# Tuning a nanobody against an SRCR domain of human lysyl oxidase homolog 4

The surface this nanobody covered, on an SRCR domain of human lysyl oxidase homolog 4, was made up of one side of a helix, the loop following it, a short stretch of strand and the domain's C-terminal end. It offered mostly hydrophobic side chains, with an arginine and a glutamine near the end of the helix.

Target sequence: VRLAGGRIPEEGLLEVQVEVNGVPRWGSVCSENWGLTEAMVACRQLGLGFAIHAYKETWFWSGTPRAQEVVMSGVRCSGTELALQQCQRHGPVHCSHGGGRFLAGVSCM

Starting nanobody (VHH): QVQLVESGGGLVQAGDSLRLSCAASGLNLSNYYLGWFRQAPGREREFVASIKWSGGTPYGTDSVKGRFAISRDNAKNTMYLQMNSLKPEDTAVYYCAALYSNGRYDGQLYWGQGTQVTVSS

All the structures and binding effects here came from computation, not from experiment. Residues are numbered sequentially along each chain, not by an antibody scheme. Every substitution was in the binder, and each candidate was built from, and compared with, the best design so far.

## 1. p.Gly35Trp + p.Ser50Thr

Predicted affinity following p.Gly35Trp + p.Ser50Thr turned out much lower, and the candidate was dropped. Binder Gly35 in CDR1 had only grazed target Phe50, while binder Ser50 in CDR2 rested against it. The variant could not be placed reliably on the target. Both substitutions added bulk beside the same ring, so crowding was a plausible cause.

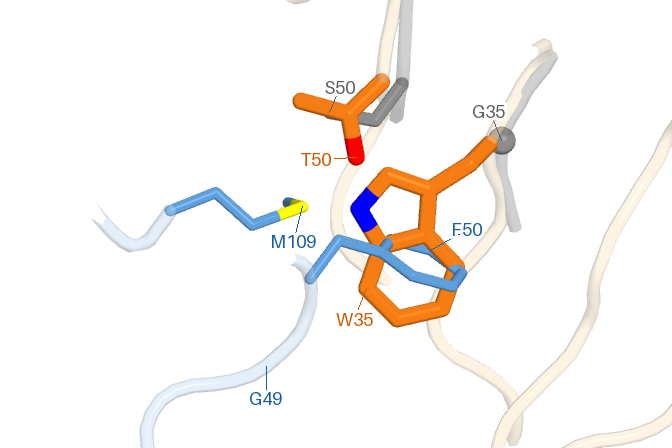
Substitutions p.Gly35Trp + p.Ser50Thr, overlaid on the earlier pose near target Gly49, Phe50 and Met109, with old side chains gray, new ones orange and target residues blue. These views use one predicted model apiece and draw its polar contacts as dashes; some don't hold up in repeat predictions, and the text doesn't count them.

## 2. p.Tyr33Leu + p.Ile51Thr

The pair p.Tyr33Leu + p.Ile51Thr likely disfavored complex formation and was not kept. Binder Tyr33 in CDR1 had lain against target Gly49 and Phe50, whereas binder Ile51 had no consistent contact. No dependable binding mode emerged. Leucine may have covered the glycine less well than a flat ring, or threonine may have weakened the hydrophobic support beneath CDR2.

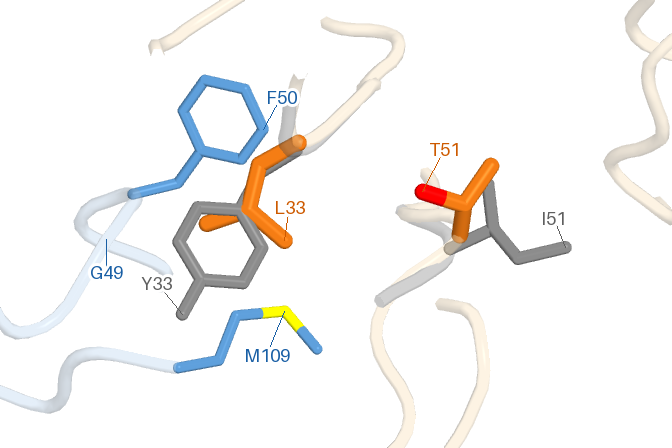
Substitutions p.Tyr33Leu + p.Ile51Thr with target Gly49, Phe50 and Met109.

## 3. p.Tyr33Val + p.Lys52Phe

The p.Tyr33Val + p.Lys52Phe variant was predicted to bind far more weakly than the best design so far and was discarded. It replaced the ring over target Gly49 and Phe50 with a short branched group, and the flexible CDR2 lysine against target Met109 with a rigid ring. Its placement was uncertain, and either change could have spoiled the fit.

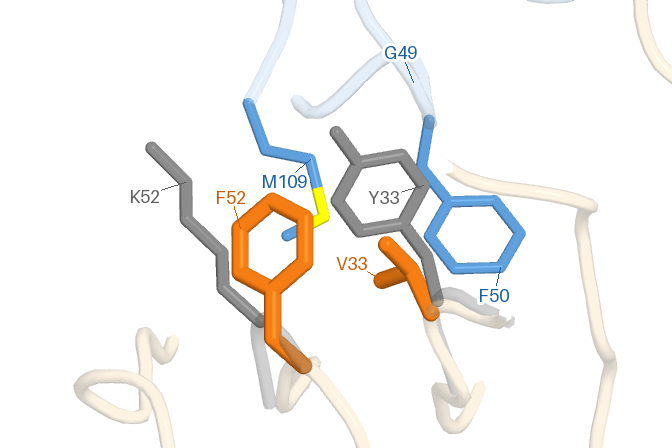
Substitutions p.Tyr33Val + p.Lys52Phe, overlaid on the earlier pose beside target Gly49, Phe50 and Met109.

## 4. p.Lys52Arg + p.Leu99Phe

Computed affinity following p.Lys52Arg + p.Leu99Phe came out lower, so the starting design stayed. Binder Lys52 had touched target Met109, and binder Leu99 in CDR3 had nestled among target Arg44, Gly49 and Phe50. The new contacts could not be resolved. Phenylalanine may have been too large for that space, although arginine's broader tip could also have mattered.

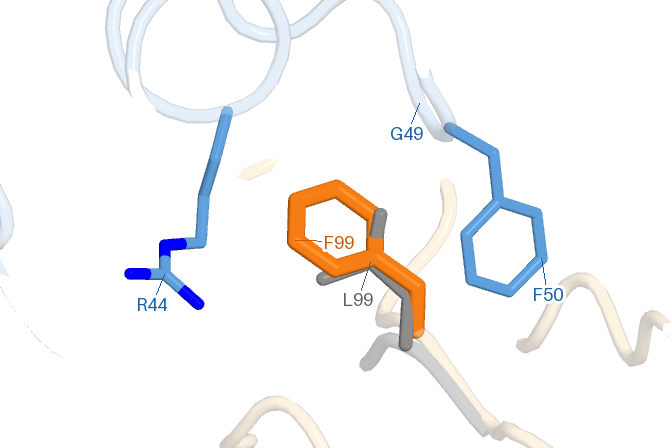
Substitution p.Leu99Phe, overlaid on the earlier pose among target Arg44, Gly49 and Phe50.

## 5. p.Tyr59Leu + p.Ala97Gly

In the model, p.Tyr59Leu + p.Ala97Gly disfavored complex formation, and neither was retained. Binder Tyr59 in CDR2 had covered target Ile52, and binder Ala97 at the base of CDR3 had met target Phe50. The variant found no convincing orientation. Both substitutions trimmed side chains from hydrophobic contacts, which may have left gaps.

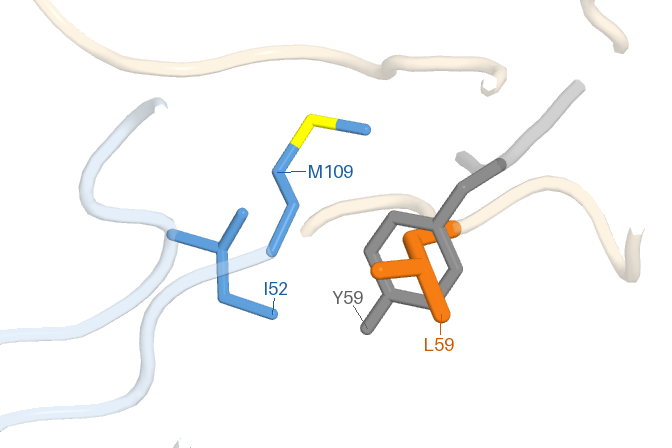
Substitution p.Tyr59Leu with target Ile52 and Met109.

## 6. p.Asp106Gly

The p.Asp106Gly variant was a stronger predicted binder and became the best design so far. Binder Asp106 in CDR3 had made no lasting contact, but glycine formed a backbone-to-backbone hydrogen bond with target Arg44. Removing a charged group that had no partner may have let the loop approach the end of the helix, since charges are costly to shield from water.

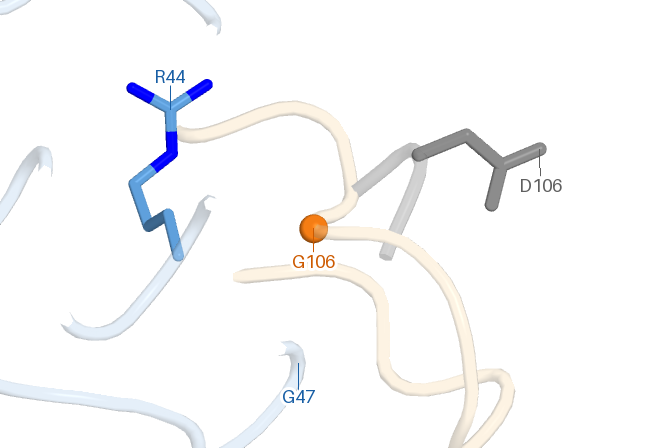
Substitution p.Asp106Gly with target Arg44 and Gly47.

## 7. p.Gly106Asn

Expected affinity following p.Gly106Asn was essentially unchanged, so glycine stayed. In place of glycine's backbone bond to target Arg44, asparagine leaned on target Arg44 and Gln45 and hydrogen-bonded to the backbones of target Gln45 and Leu82. Asparagine is close to aspartate in size, which suggested that charge, more than bulk, had held back the original residue.

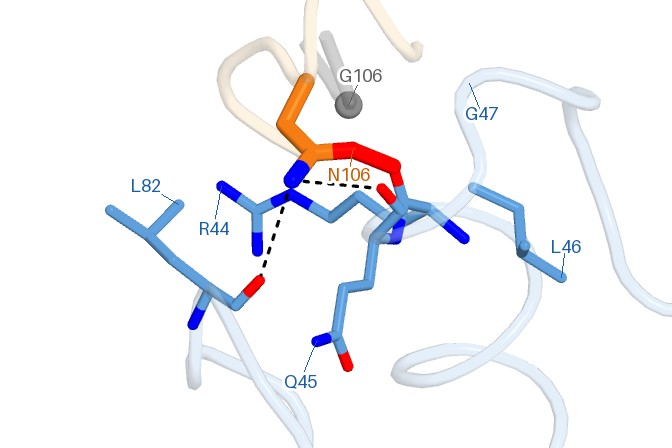
Substitution p.Gly106Asn with target Arg44, Gln45, Leu46, Gly47 and Leu82.

## 8. p.Lys52Arg + p.Leu109Val

Together, p.Lys52Arg + p.Leu109Val likely disfavored complex formation and were set aside. Binder Lys52 had sat against target Met109, and binder Leu109 in CDR3 now lay along target Arg44. The variant's position was poorly defined. Valine may have been too short to reach, but the arginine substitution, shared with candidate 4, was equally suspect.

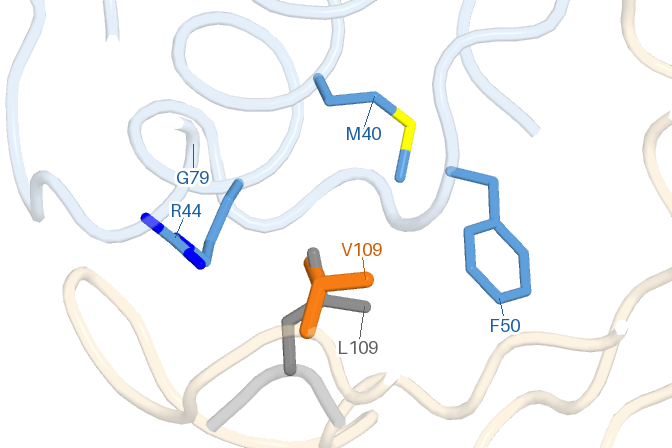
Substitution p.Leu109Val with target Met40, Arg44, Phe50 and Gly79.

## 9. p.Tyr33Gln + p.Ser50Lys

The p.Tyr33Gln + p.Ser50Lys variant was modelled as a much weaker binder and was rejected. Binder Tyr33 by now spanned target Gly49, Phe50 and Met109, with binder Ser50 also against the phenylalanine. No trustworthy complex was obtained. An amide and a long, charged side chain were probably poor partners for this nonpolar patch.

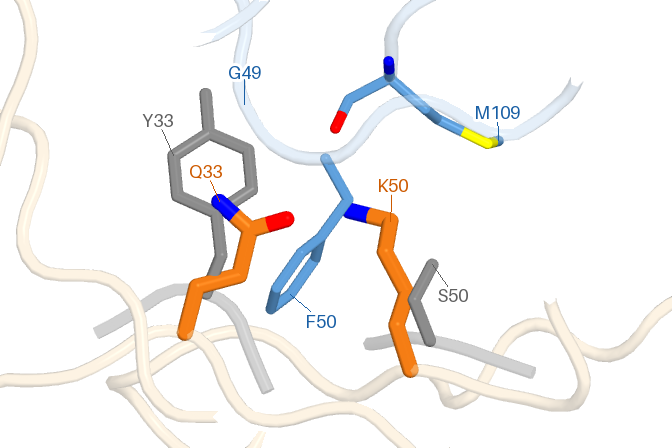
Substitutions p.Tyr33Gln + p.Ser50Lys with target Gly49, Phe50 and Met109.

## 10. p.Leu34Ser + p.Ala97Leu

Predicted affinity following p.Leu34Ser + p.Ala97Leu fell sharply, and the pair was dropped. Binder Leu34 had only brushed target Phe50, while binder Ala97 sat directly against it. The variant could not be positioned with any certainty. Leucine may have overfilled the alanine's space, and serine may have loosened the nanobody's core, into which position 34 usually points.

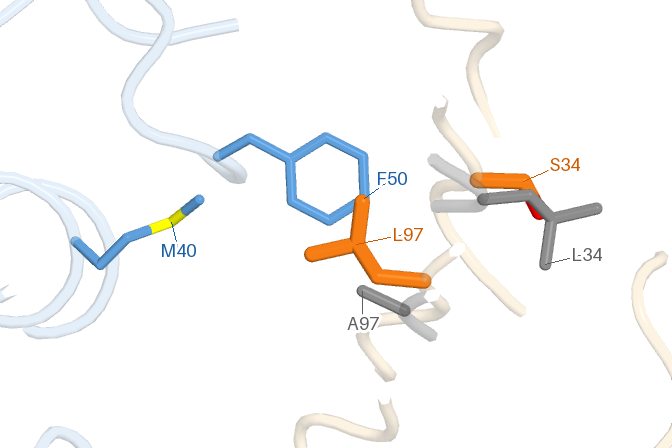
Substitutions p.Leu34Ser + p.Ala97Leu with target Met40 and Phe50.

## 11. p.Tyr105Pro + p.Gln108Pro

The pair p.Tyr105Pro + p.Gln108Pro likely favored complex formation, and both were carried forward. Binder Tyr105 had rested on target Leu82, whereas its replacement met target Gln45. Binder position 108 skimmed target Arg44 both before and after. Proline restricts the backbone, so CDR3 may have been held in a shape suited to the helix, though neither substitution was tested alone.

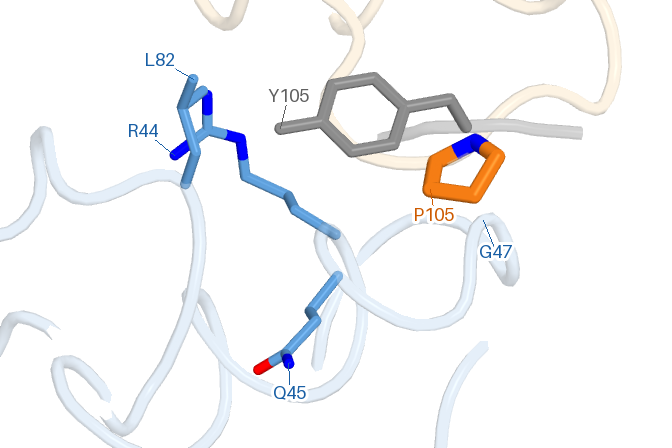
Substitution p.Tyr105Pro with target Arg44, Gln45, Gly47 and Leu82.

## 12. p.Leu34Met + p.Ala98Phe

The p.Leu34Met + p.Ala98Phe variant was about equal to the best design so far in predicted binding and was not adopted. Both binder positions had only glancing contact with target Phe50, before and after. Their side chains probably pointed away from it, which would explain why even a new ring made little difference.

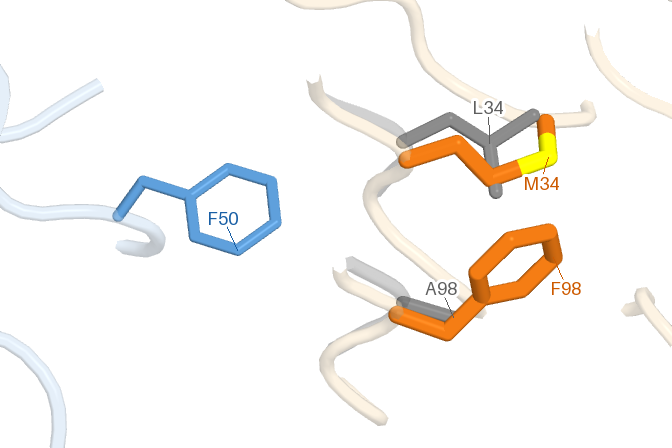
Substitutions p.Leu34Met + p.Ala98Phe with target Phe50.

## 13. p.Asn28Ile + p.Leu99Thr

Computed affinity following p.Asn28Ile + p.Leu99Thr turned out higher, making this the best design so far. Binder position 28 in CDR1 had no regular target contact with either residue. Binder Thr99 kept leucine's contacts with target Gly49 and Phe50 but lost the one with Arg44, and binder Ser50 gained a contact with target Met109. The smaller threonine may have let the surfaces settle together, although an indirect effect of the isoleucine could not be excluded.

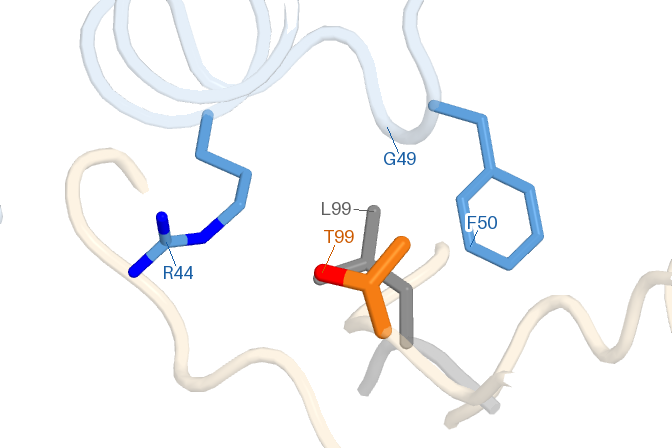
Substitution p.Leu99Thr with target Arg44, Gly49 and Phe50.

## 14. p.Ser50Thr + p.Gly107Ser

The combination p.Ser50Thr + p.Gly107Ser was predicted to disfavor complex formation strongly and was discarded. Binder Ser50 had touched target Phe50 and Met109, but threonine retained only the methionine. Binder position 107 kept its backbone hydrogen bond to target Arg44. The lost contact, together with candidate 1, pointed toward threonine's extra methyl group, though serine could also have strained CDR3.

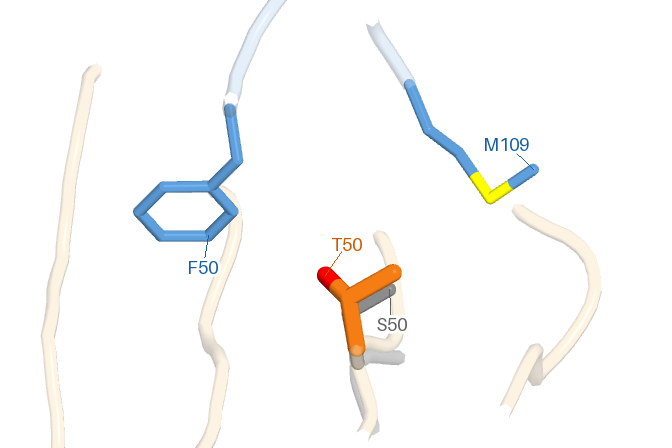
Substitution p.Ser50Thr with target Phe50 and Met109.

## 15. p.Thr99Gly + p.Pro108Gln

The p.Thr99Gly + p.Pro108Gln variant was expected to be a far weaker binder, so threonine and proline stayed. Binder Thr99 had fitted against target Gly49 and Phe50, whereas glycine scarcely reached the phenylalanine. Restoring binder Gln108 removed proline's light touch on target Arg44. An unfilled space, a floppier CDR3 or both could have been responsible.

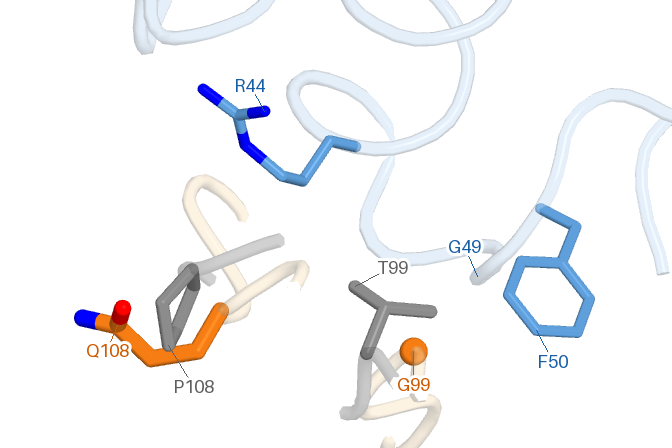
Substitutions p.Thr99Gly + p.Pro108Gln with target Arg44, Gly49 and Phe50.

## 16. p.Thr57Ser

Modelled affinity following p.Thr57Ser stayed about the same, and threonine was kept. Neither residue at this CDR2 position made consistent contact with the target, so losing a methyl group presumably changed little at the interface.

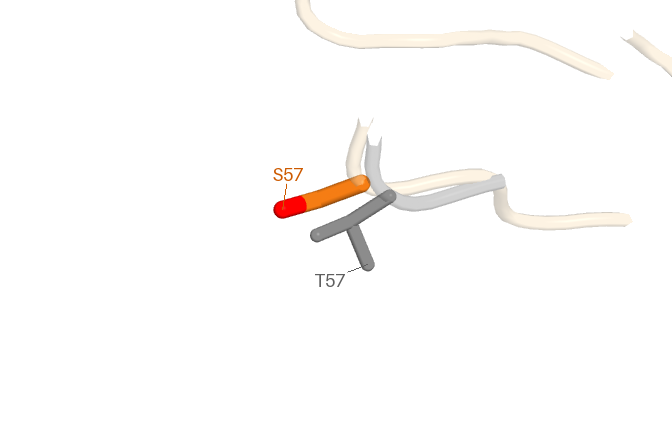
Substitution p.Thr57Ser, with no target residue near enough to be drawn.

## What this target wants from a binder

The best design overall was candidate 13, carrying p.Asn28Ile + p.Leu99Thr + p.Tyr105Pro + p.Asp106Gly + p.Gln108Pro. Its predicted binding was far stronger than that of the starting nanobody, though its modelled interface was only moderately certain.

Final sequence: QVQLVESGGGLVQAGDSLRLSCAASGLILSNYYLGWFRQAPGREREFVASIKWSGGTPYGTDSVKGRFAISRDNAKNTMYLQMNSLKPEDTAVYYCAATYSNGRPGGPLYWGQGTQVTVSS

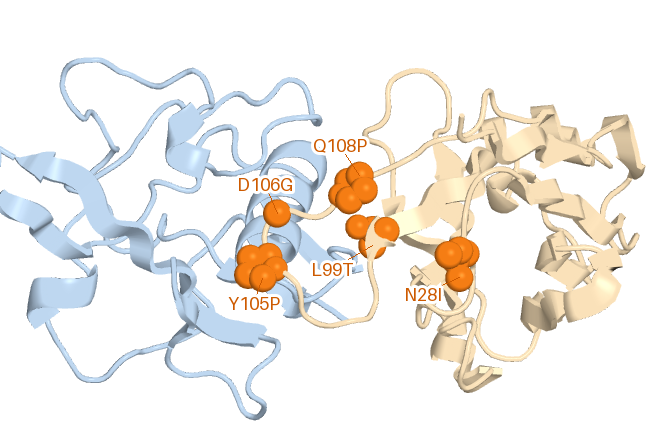
The final complex, with the target pale blue, the binder pale orange and the side chains that differ from the start as orange spheres.

The predictions favored a close fit around target Phe50, which was ringed by binder Tyr33, Phe37, Ser50, Ala97, Thr99 and Leu109. That meant an aromatic ring at binder position 33, small side chains at 50 and 97, a compact one at 99 and a leucine at 109 long enough to reach target Met40 and Arg44. Most of these preferences were inferred from paired substitutions.

Around that center, binder Phe37 also met target Leu36 and Met40, binder Phe47 and Tyr59 covered target Ile52, and binder Glu44 formed a salt bridge with target Lys56. The three framework residues among these were never varied.

At the end of the helix, the predictions favored a CDR3 that hydrogen-bonded to target Arg44 through the backbone of binder Gly106 and Gly107, flanked by prolines. Neutral asparagine served about as well as glycine at binder position 106.

The changes to avoid, as far as the predictions went, were aspartate at binder position 106, replacing binder Tyr33, adding bulk or charge directly against target Phe50, and cutting the side chains that touch it down to glycine.